# Point mutations in a nanobody against a Litorivivens XRE-family regulator

The target is a transcriptional regulator with an XRE-family HTH domain from Litorivivens.

Target sequence: MNQKVKATKSERAAVVAEAVLETAHLLGMKDKTLAEVLGLSPGMVSNLRHGKAELEEGKHPFEMAVALIRIYRSLAGIVGLQEKHLRGWFNAHNADLGAVPAELVRKPQGLFTTLTYLDSHRAII

Starting nanobody, numbered sequentially along the chain: EVQLVESGGGVVQPGGSLRLSCVASRISVSRRRMAWYRQTPGNQRDWLATILPDGELGYADSVKGRFTVSRDNAKNTVYLQMNSLRPEDTALYYCRDIDYSYWGQGTLVTVSS

Predicted complex (target, then binder):
């Protein structure tokens, strides 16, 4: 009587890796920038894309990936799913933030500031 | 659930060729990041090759030029063509959807004179 093994940490890490790679694509983020956001080398981002390496739940790169995914989701709730609108907001100077969001996310403080900003500005129904 | 069944392993002489197959169910191999790995006793699984949905290919240095990954979407199958086989290629070979952590039983390749 063996049940199928539930993929807990490994499965969640794989889902997050897939999601953050798609997020970076949708935001027009190059591998170098994504690597900086995650605290990884650009080679490691390529390794994640090809399945040579995995994220680890509970480690810094995983936590940064989750934050970036949340930024995308909050942003899409405000500007919609079209790449030009997502990239337009992400790369333009934001007066409330006093910076370009694409530059802010390169460091953990700016990443979470951007996330908090977007969460507070999602559509209210 | 996703099921991946590897086959095509066997015994070959050095310099020989084999083609491994990975038949998928409940996913479309054309839309998934699909990869091949191998494992020798007492060692971790090594990544070998990847085919991405857009057709981009990636290869480990140890197999570049000798192995080719491909897919047949109509048969929902991923292939690993292995040429110029060497004794160090002897291993258990696995196919994987990178975004799914299940590891099947694999298919054994033995390269010996």
């Amino acid at each position: 009587m063996n049940q199928k093994v539930k993929a807990t940490k490994s499965e969640r890490a794989a889902v997050v890796a897939e999601a953050v790679l798609e997020t970076a694509h949708l935001l027009g983020m190059k591998d170098k920038t994504l690597a900086e956001v995650l605290g990884l080398s650009p080679g490691m981002v390529s390794n994640l894309r090809h399945g040579k390496a995995e994220l680890e739940e509970g480690k810094h790169p995983f936590e940064m990936a989750v934050a970036l995914i949340r930024i995308y989701r909050s942003l899409a709730g405000i500007v919609g799913l079209q790449e030009k609108h997502l990239r337009g907001w992400f790369n333009a100077h934001n007066a409330d933030l006093g910076a370009v969001p694409a530059e802010l996310v390169r460091k953990p403080q700016g990443l979470f500031t951007t996330l908090t900003y977007l969460d507070s500005h999602r559509a209210i129904i | 659930e996703v099921q991946l069944v590897e086959s095509g392993g066997g015994v070959v002489q050095p310099g020989g060729s084999l083609r491994l197959s990975c038949v998928a169910s409940r996913i479309s191999v054309s839309r998934r990041r699909m990869a091949w790995y191998r494992q020798t006793p007492g060692n971790q699984r090594d990544w070998l090759a990847t085919i991405l949905p857009d057709g981009e290919l990636g290869y480990a240095d140890s197999v570049k030029g000798r192995f080719t990954v491909s897919r047949d979407n109509a048969k929902n199958t991923v292939y690993l063509q292995m040429n110029s086989l060497r004794p160090e290629d002897t291993a258990l070979y696995y196919c994987r959807d990178i975004d799914y952590s299940y590891w099947g039983q694999g298919t054994l390749v033995t390269v010996s004179s």

All structures and binding outcomes here come from computational prediction, and none is measured.

## Ala35Ile

With Ala35Ile in place, the target is predicted to be engaged less well than by the starting design, which remains the incumbent, or best design so far. Ala35, in CDR1, only grazes the target's His50, and the mutant cannot be placed on the target with confidence. A branched side chain may be too bulky for this spot.

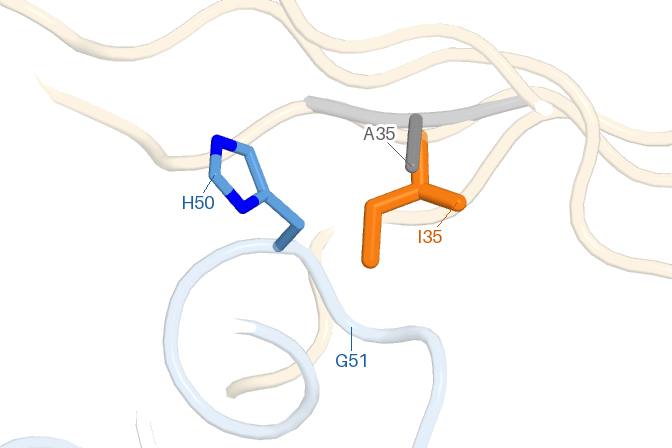
Ala35Ile overlaid on the earlier pose, with the old side chain in gray, the new one in orange and target His50 and Gly51 in blue. Dashes in these pictures mark polar contacts in a single prediction; only those that persist from model to model count as bonds in the text.

## Leu52Ser

With Leu52Ser, the binder appears in the model to bind far less tightly. Leu52, in CDR2, rests against the target's Arg49 and His50, whereas the mutant has no reliable binding mode. Serine is small and polar, and probably cannot replace the nonpolar cover that leucine gives these residues. Leucine stays.

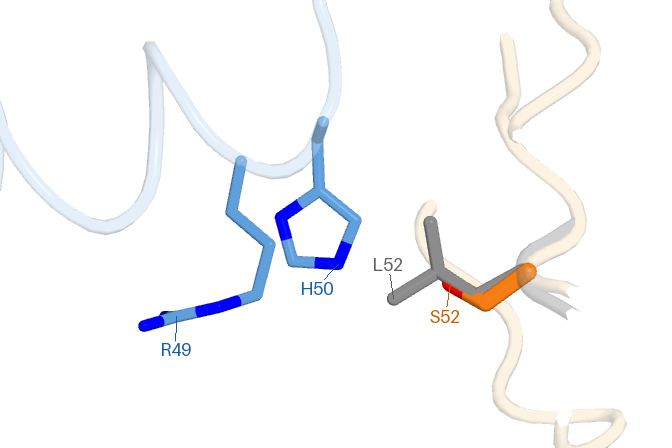
Leu52Ser overlaid on the earlier pose, beside target Arg49 and His50.

## Arg33Gln

According to the prediction, the Arg33Gln mutant binds far worse than the incumbent. Arg33, in CDR1, hydrogen-bonds to the backbone of the target's Leu48 and Arg49, near the end of a helix, where carbonyl groups often welcome a positively charged donor. Glutamine can also donate hydrogen bonds, but it is shorter and neutral, which may explain why its placement is uncertain.

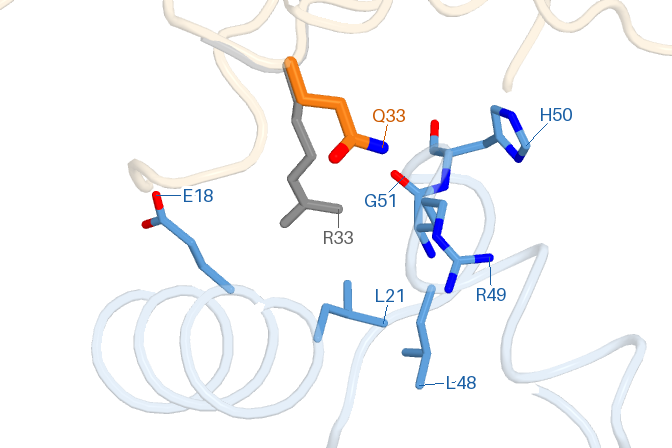
Arg33Gln overlaid on the earlier pose, near target Glu18, Leu48 and Arg49.

## Arg33Tyr

The predicted effect of Arg33Tyr is strongly unfavorable. Again, no dependable complex emerges. Tyrosine is long, but its rigid ring and neutral hydroxyl are unlikely to reproduce arginine's bonds to the target backbone at Leu48 and Arg49. Length alone seems insufficient, and arginine is retained.

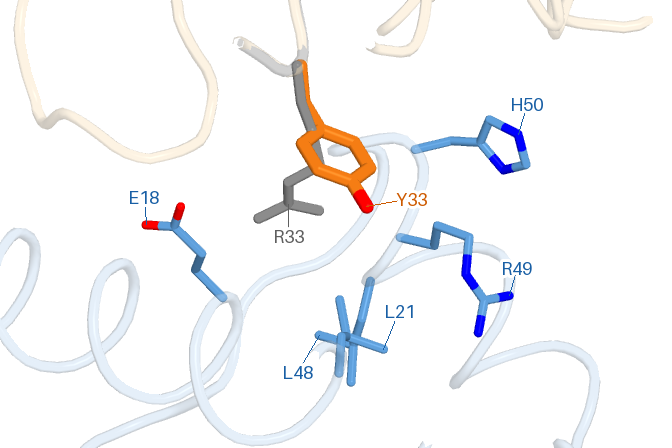
Arg33Tyr overlaid on the earlier pose, near target Glu18, Leu48 and Arg49.

## Arg96Ser

Arg96Ser lowers the predicted affinity sharply. Arg96, at the base of CDR3, forms a salt bridge with Glu54 in a target loop. Serine has neither the charge nor the reach for this pairing, a likely reason that the model finds no convincing position for the mutant. The mutation is dropped.

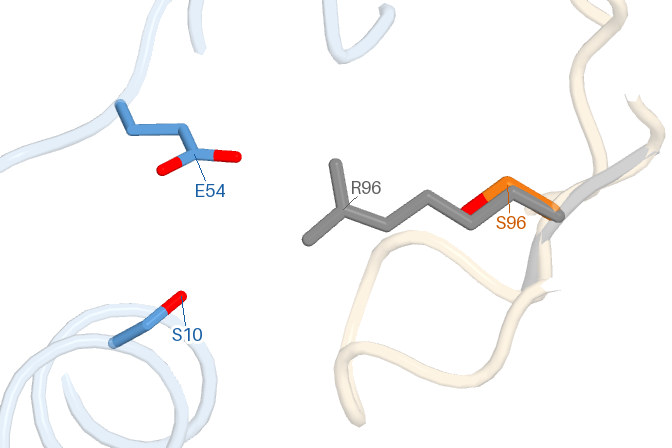
Arg96Ser overlaid on the earlier pose, with target Ser10 and Glu54.

## Gly58His

With Gly58His in place, modelled engagement of the target is far poorer than for the incumbent. Gly58, in CDR2, makes only marginal contact with the target's His50, and the mutant's docking is unresolved. An imidazole ring may crowd His50, or the binder's backbone may need the freedom of glycine here.

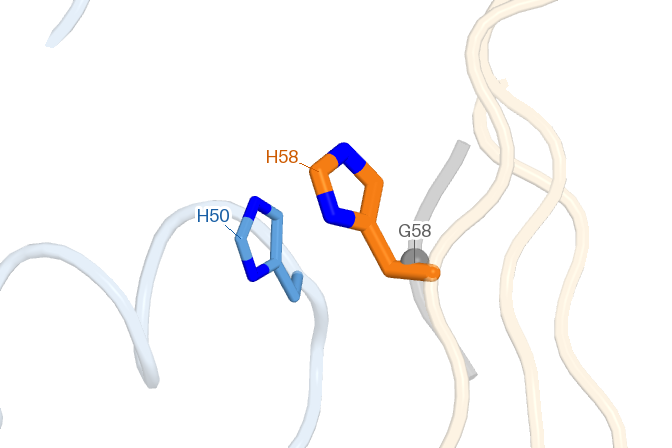
Gly58His beside target His50.

## Arg32Leu

With Arg32Leu, the binder is predicted to bind much less tightly. Arg32, in CDR1, forms a salt bridge with Glu18 on a target helix, while the mutant yields no trustworthy pose. Leucine removes a positive charge beside an acidic residue, which plausibly accounts for the loss in this background. Arg32 is kept.

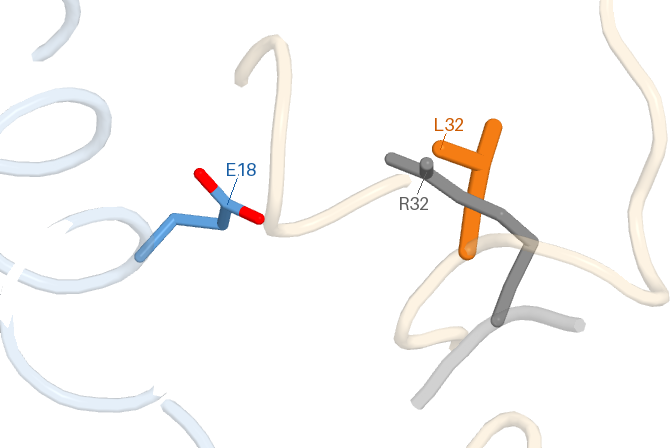
Arg32Leu near target Glu18.

## Glu56Asp

The prediction has the Glu56Asp mutant binding worse than the incumbent. Glu56, in CDR2, hydrogen-bonds to the target's His50, and the mutant is not confidently docked. Aspartate keeps the charge but holds it closer to the backbone, where it may be poorly accommodated. Even this conservative mutation is set aside.

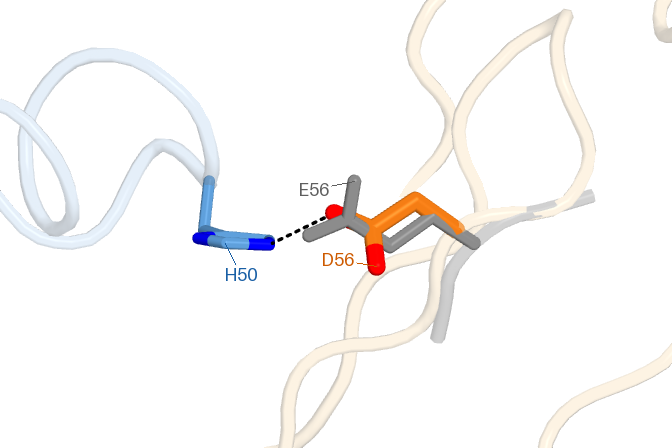
Glu56Asp beside target His50.

## Gly58Tyr

Gly58Tyr is computed to be strongly unfavorable for binding. As with histidine, the light touch of glycine on the target's His50 gives way to an uncertain pose. Both results suggest that there is little room for a ring here, although smaller side chains are untested. The starting design is still the incumbent.

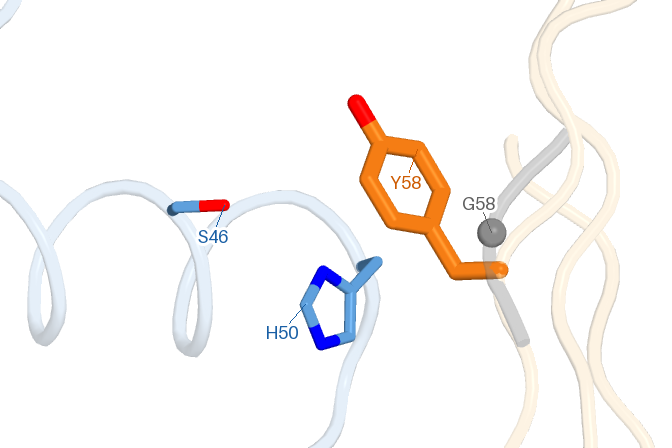
Gly58Tyr near target Ser46 and His50.

## Ser101Gly

Predicted affinity improves with Ser101Gly, and this mutant becomes the incumbent. Ser101, in CDR3, lies against the target's Ser10, whereas glycine just brushes Ala14 on the same helix. The binder's Tyr100 gains contact with target Val15. Meanwhile, binder Arg32 loses its salt bridge to Glu18, and binder Ile98 loses contact with His50.

These exchanges do not clearly explain the gain. Removing the side chain may let CDR3 settle more comfortably against the helix.

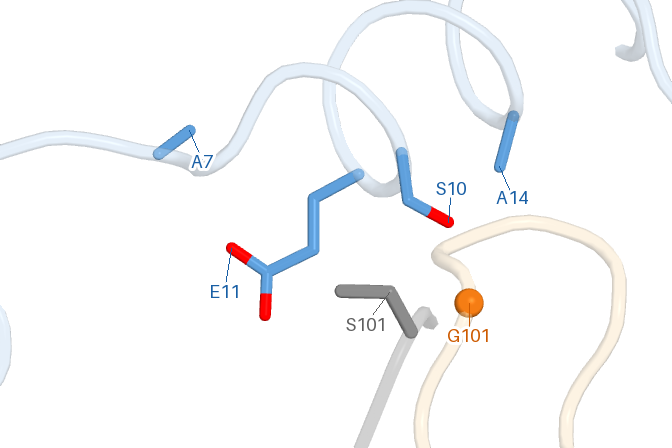
Ser101Gly near target Ser10, Glu11 and Ala14.

## Tyr100Arg

With Tyr100Arg added, the target is predicted to be engaged far better than by the incumbent. The CDR3 tyrosine leans on the target's Val15, while arginine only skims Glu11, Ala14, Val15 and Glu18, with no defined salt bridge. Such light contacts do not account for so large a gain, but a positive charge near these glutamates may supply longer-range attraction. The new incumbent carries Tyr100Arg and Ser101Gly.

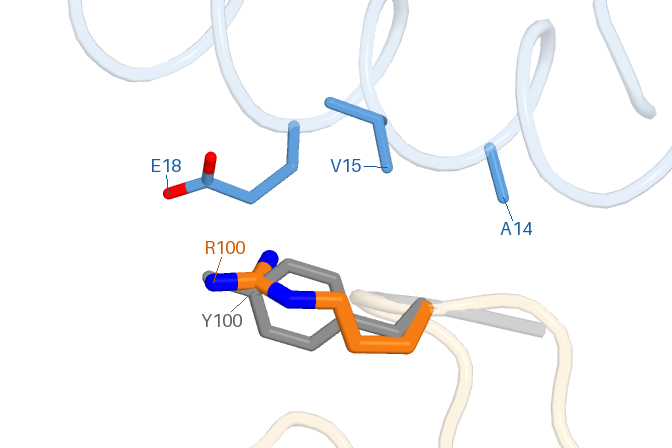
Tyr100Arg facing target Ala14, Val15 and Glu18.

## Gly101Val

With Gly101Val, the modelled binder holds the target far less tightly. Glycine lightly touches the target's Glu11 and Ala14 in the incumbent, while valine presses against Ser10 and Glu11. The binder also regains the Arg32 salt bridge to Glu18 and the Ile98 contact with His50, so fuller contact need not mean a better outcome.

Glycine fares better than both serine and valine, suggesting that the loop needs close approach or flexibility here. Gly101 stays.

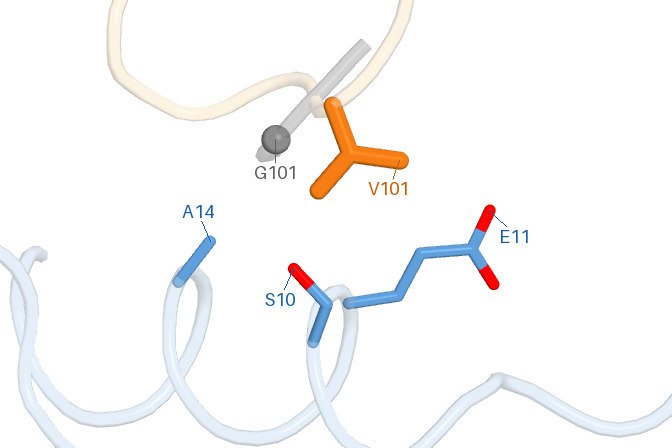
Gly101Val against target Ser10, Glu11 and Ala14.

## Asp99Lys

According to the prediction, the Asp99Lys mutant binds far worse than the incumbent. Asp99, in CDR3, sits against the target's Glu18, bringing like charges together. Lysine removes that conflict and still contacts Glu18, but forms no salt bridge with it. The binder's Arg33 gains one instead.

The contacts leave the loss unexplained. A long cationic side chain may fit badly among the binder's nearby arginines. The mutation is not kept.

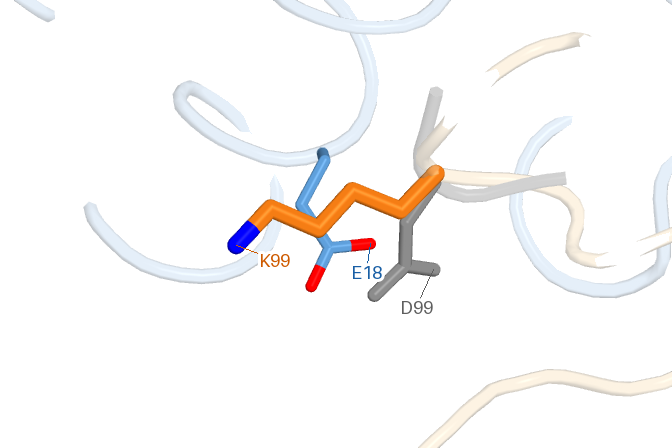
Asp99Lys beside target Glu18.

## Asp99Ser

Asp99Ser has a favorable predicted effect and joins the incumbent. Serine maintains contact with the target's Glu18 and replaces the charge repulsion with a hydrogen bond. The binder's Arg33 gains a salt bridge to Glu18, and its Ile98 returns to target His50.

Lysine also removes the negative charge and allows the Arg33 bridge, so these changes alone are not enough. The advantage probably lies in a small, neutral side chain that can donate a hydrogen bond.

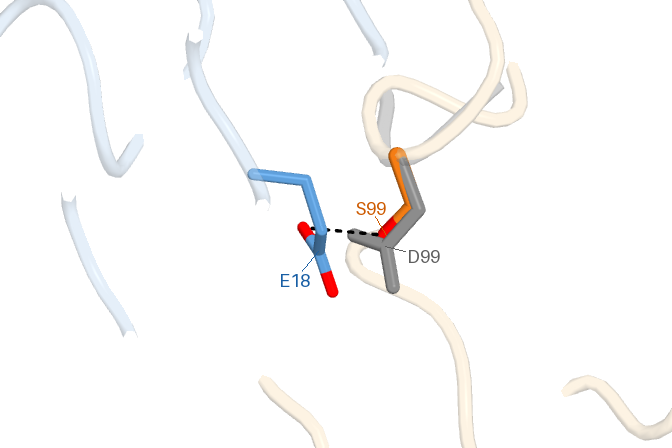
Asp99Ser beside target Glu18.

## Ile98Tyr

Ile98Tyr markedly worsens the computed affinity. Ile98, in CDR3, nestles against the target's His50 and Gly51. Tyrosine keeps the Gly51 contact and hydrogen-bonds to the target backbone at Leu48 and Ala53, but loses His50. The new bonds apparently do not compensate for giving up a compact nonpolar fit, and isoleucine remains.

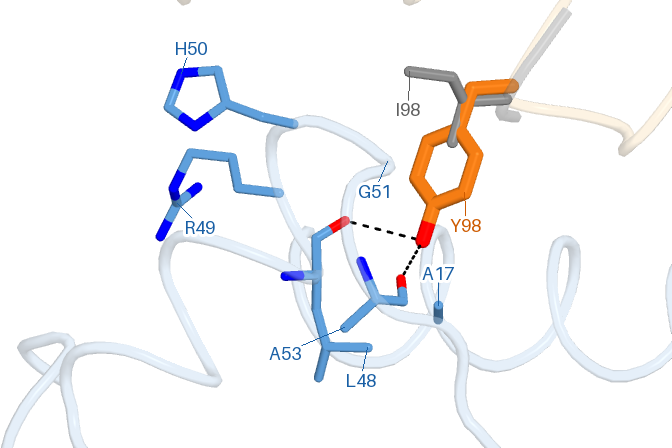
Ile98Tyr among target Leu48, His50, Gly51 and Ala53.

## Glu56His

With Glu56His in place, the target is predicted to be engaged about as well as by the incumbent, which is retained. The hydrogen bond to target His50 disappears, and the new histidine makes no persistent contact with the target. That bond therefore seems dispensable in this background. The earlier loss with aspartate may reflect a misplaced charge or a less tolerant starting design.

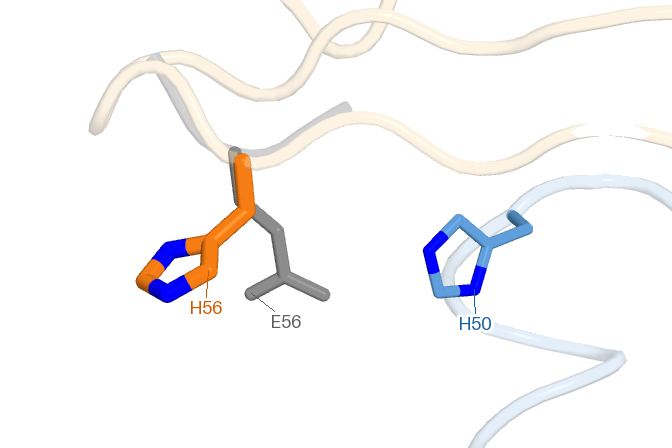
Glu56His near target His50.

## Arg33Asp

With Arg33Asp, the binder is expected to bind far less tightly. In the incumbent, Arg33 both pairs with the target's Glu18 and bonds to the backbone of Leu48 and Arg49. Aspartate can do neither and would be expected to repel Glu18, and the mutant has no credible pose. Together with the glutamine and tyrosine results, this points to a need for a long, positively charged donor.

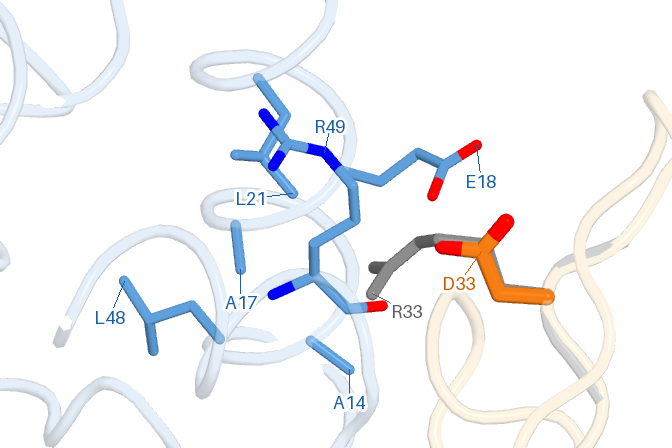
Arg33Asp overlaid on the earlier pose, near target Glu18, Leu48 and Arg49.

## Tyr102Arg

The prediction shows the Tyr102Arg mutant binding much as the incumbent does. Tyr102, in CDR3, lies against the target's Glu11, and arginine preserves this contact while adding a salt bridge. The bridge may only offset the loss of the aromatic ring and the cost of removing water from the charges. Tyrosine is kept.

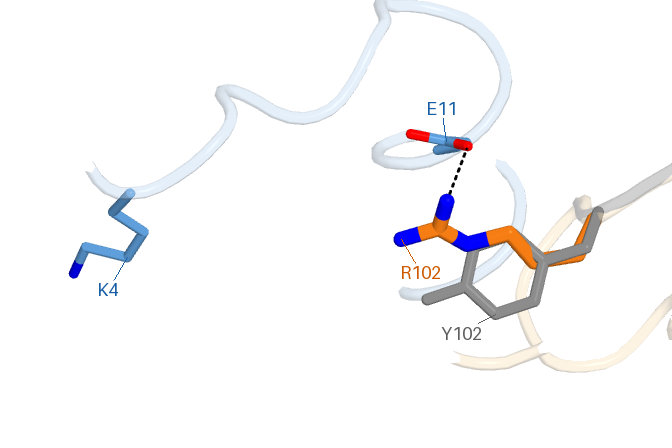
Tyr102Arg near target Lys4 and Glu11.

## Arg96Tyr

Arg96Tyr is strongly unfavorable for predicted binding and is discarded. The salt bridge to target Glu54 is lost, and tyrosine finds no lasting partner on the target. The binder's framework residue Trp47 also loses its packing against His50 and Gly51. Since both small serine and large tyrosine fare poorly, arginine's charge and reach probably matter more than bulk.

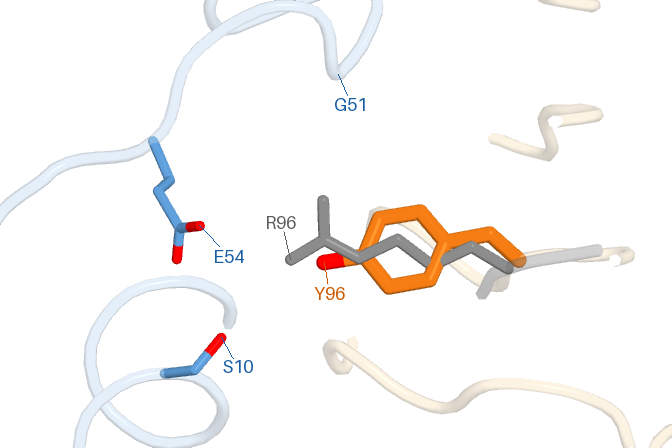
Arg96Tyr near target Ser10, Gly51 and Glu54.

## Final design

The best design carries Asp99Ser, Tyr100Arg and Ser101Gly, all in CDR3. It is predicted to bind far better than the starting nanobody, and its interface is modelled with confidence.

Final sequence: EVQLVESGGGVVQPGGSLRLSCVASRISVSRRRMAWYRQTPGNQRDWLATILPDGELGYADSVKGRFTVSRDNAKNTVYLQMNSLRPEDTALYYCRDISRGYWGQGTLVTVSS

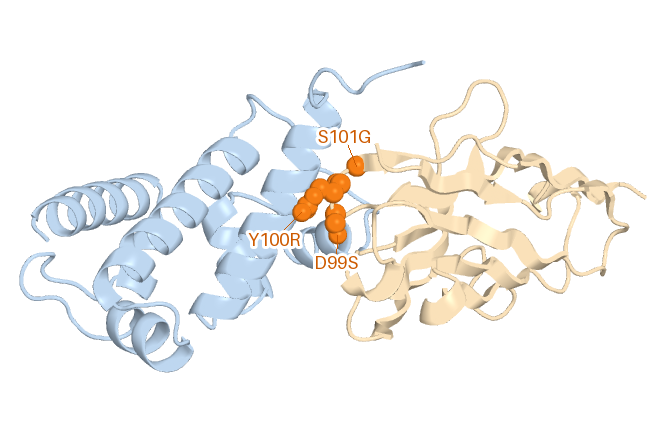
The final complex, with the target in pale blue, the binder in pale orange and the side chains that differ from the start as orange spheres.

## What the predictions favor

The interface centers on the target's Leu48 to Glu54 segment, where a helix runs into a loop. Here the predictions favor arginine at binder position 33, reaching both the target backbone and Glu18, and arginine at 96, paired with Glu54. They also favor aliphatic side chains at binder positions 52 and 98, with leucine against Arg49 and isoleucine against His50 and Gly51. The binder's Tyr37, Trp47 and Thr50 add hydrogen bonds to the target backbone at His50 and Gly51, although their importance is untested.

Along the target helix bearing Glu11 and Glu18, the preferred CDR3 has a small neutral donor at 99, a positive charge at 100 and glycine at 101. Arg32 is worth keeping on the evidence of the starting design, even though its salt bridge is absent from the final one. Binder position 102 accepts tyrosine or arginine, and 56 accepts glutamate or histidine.

The predictions argue against replacing Arg33 or Arg96, adding bulk at binder positions 35, 58, 98 or 101, and shortening Leu52 or Glu56. At 99, both aspartate and lysine fare worse than serine. Positive charge seems to help only where it fits, and an added salt bridge or hydrogen bond does not by itself signal better predicted binding.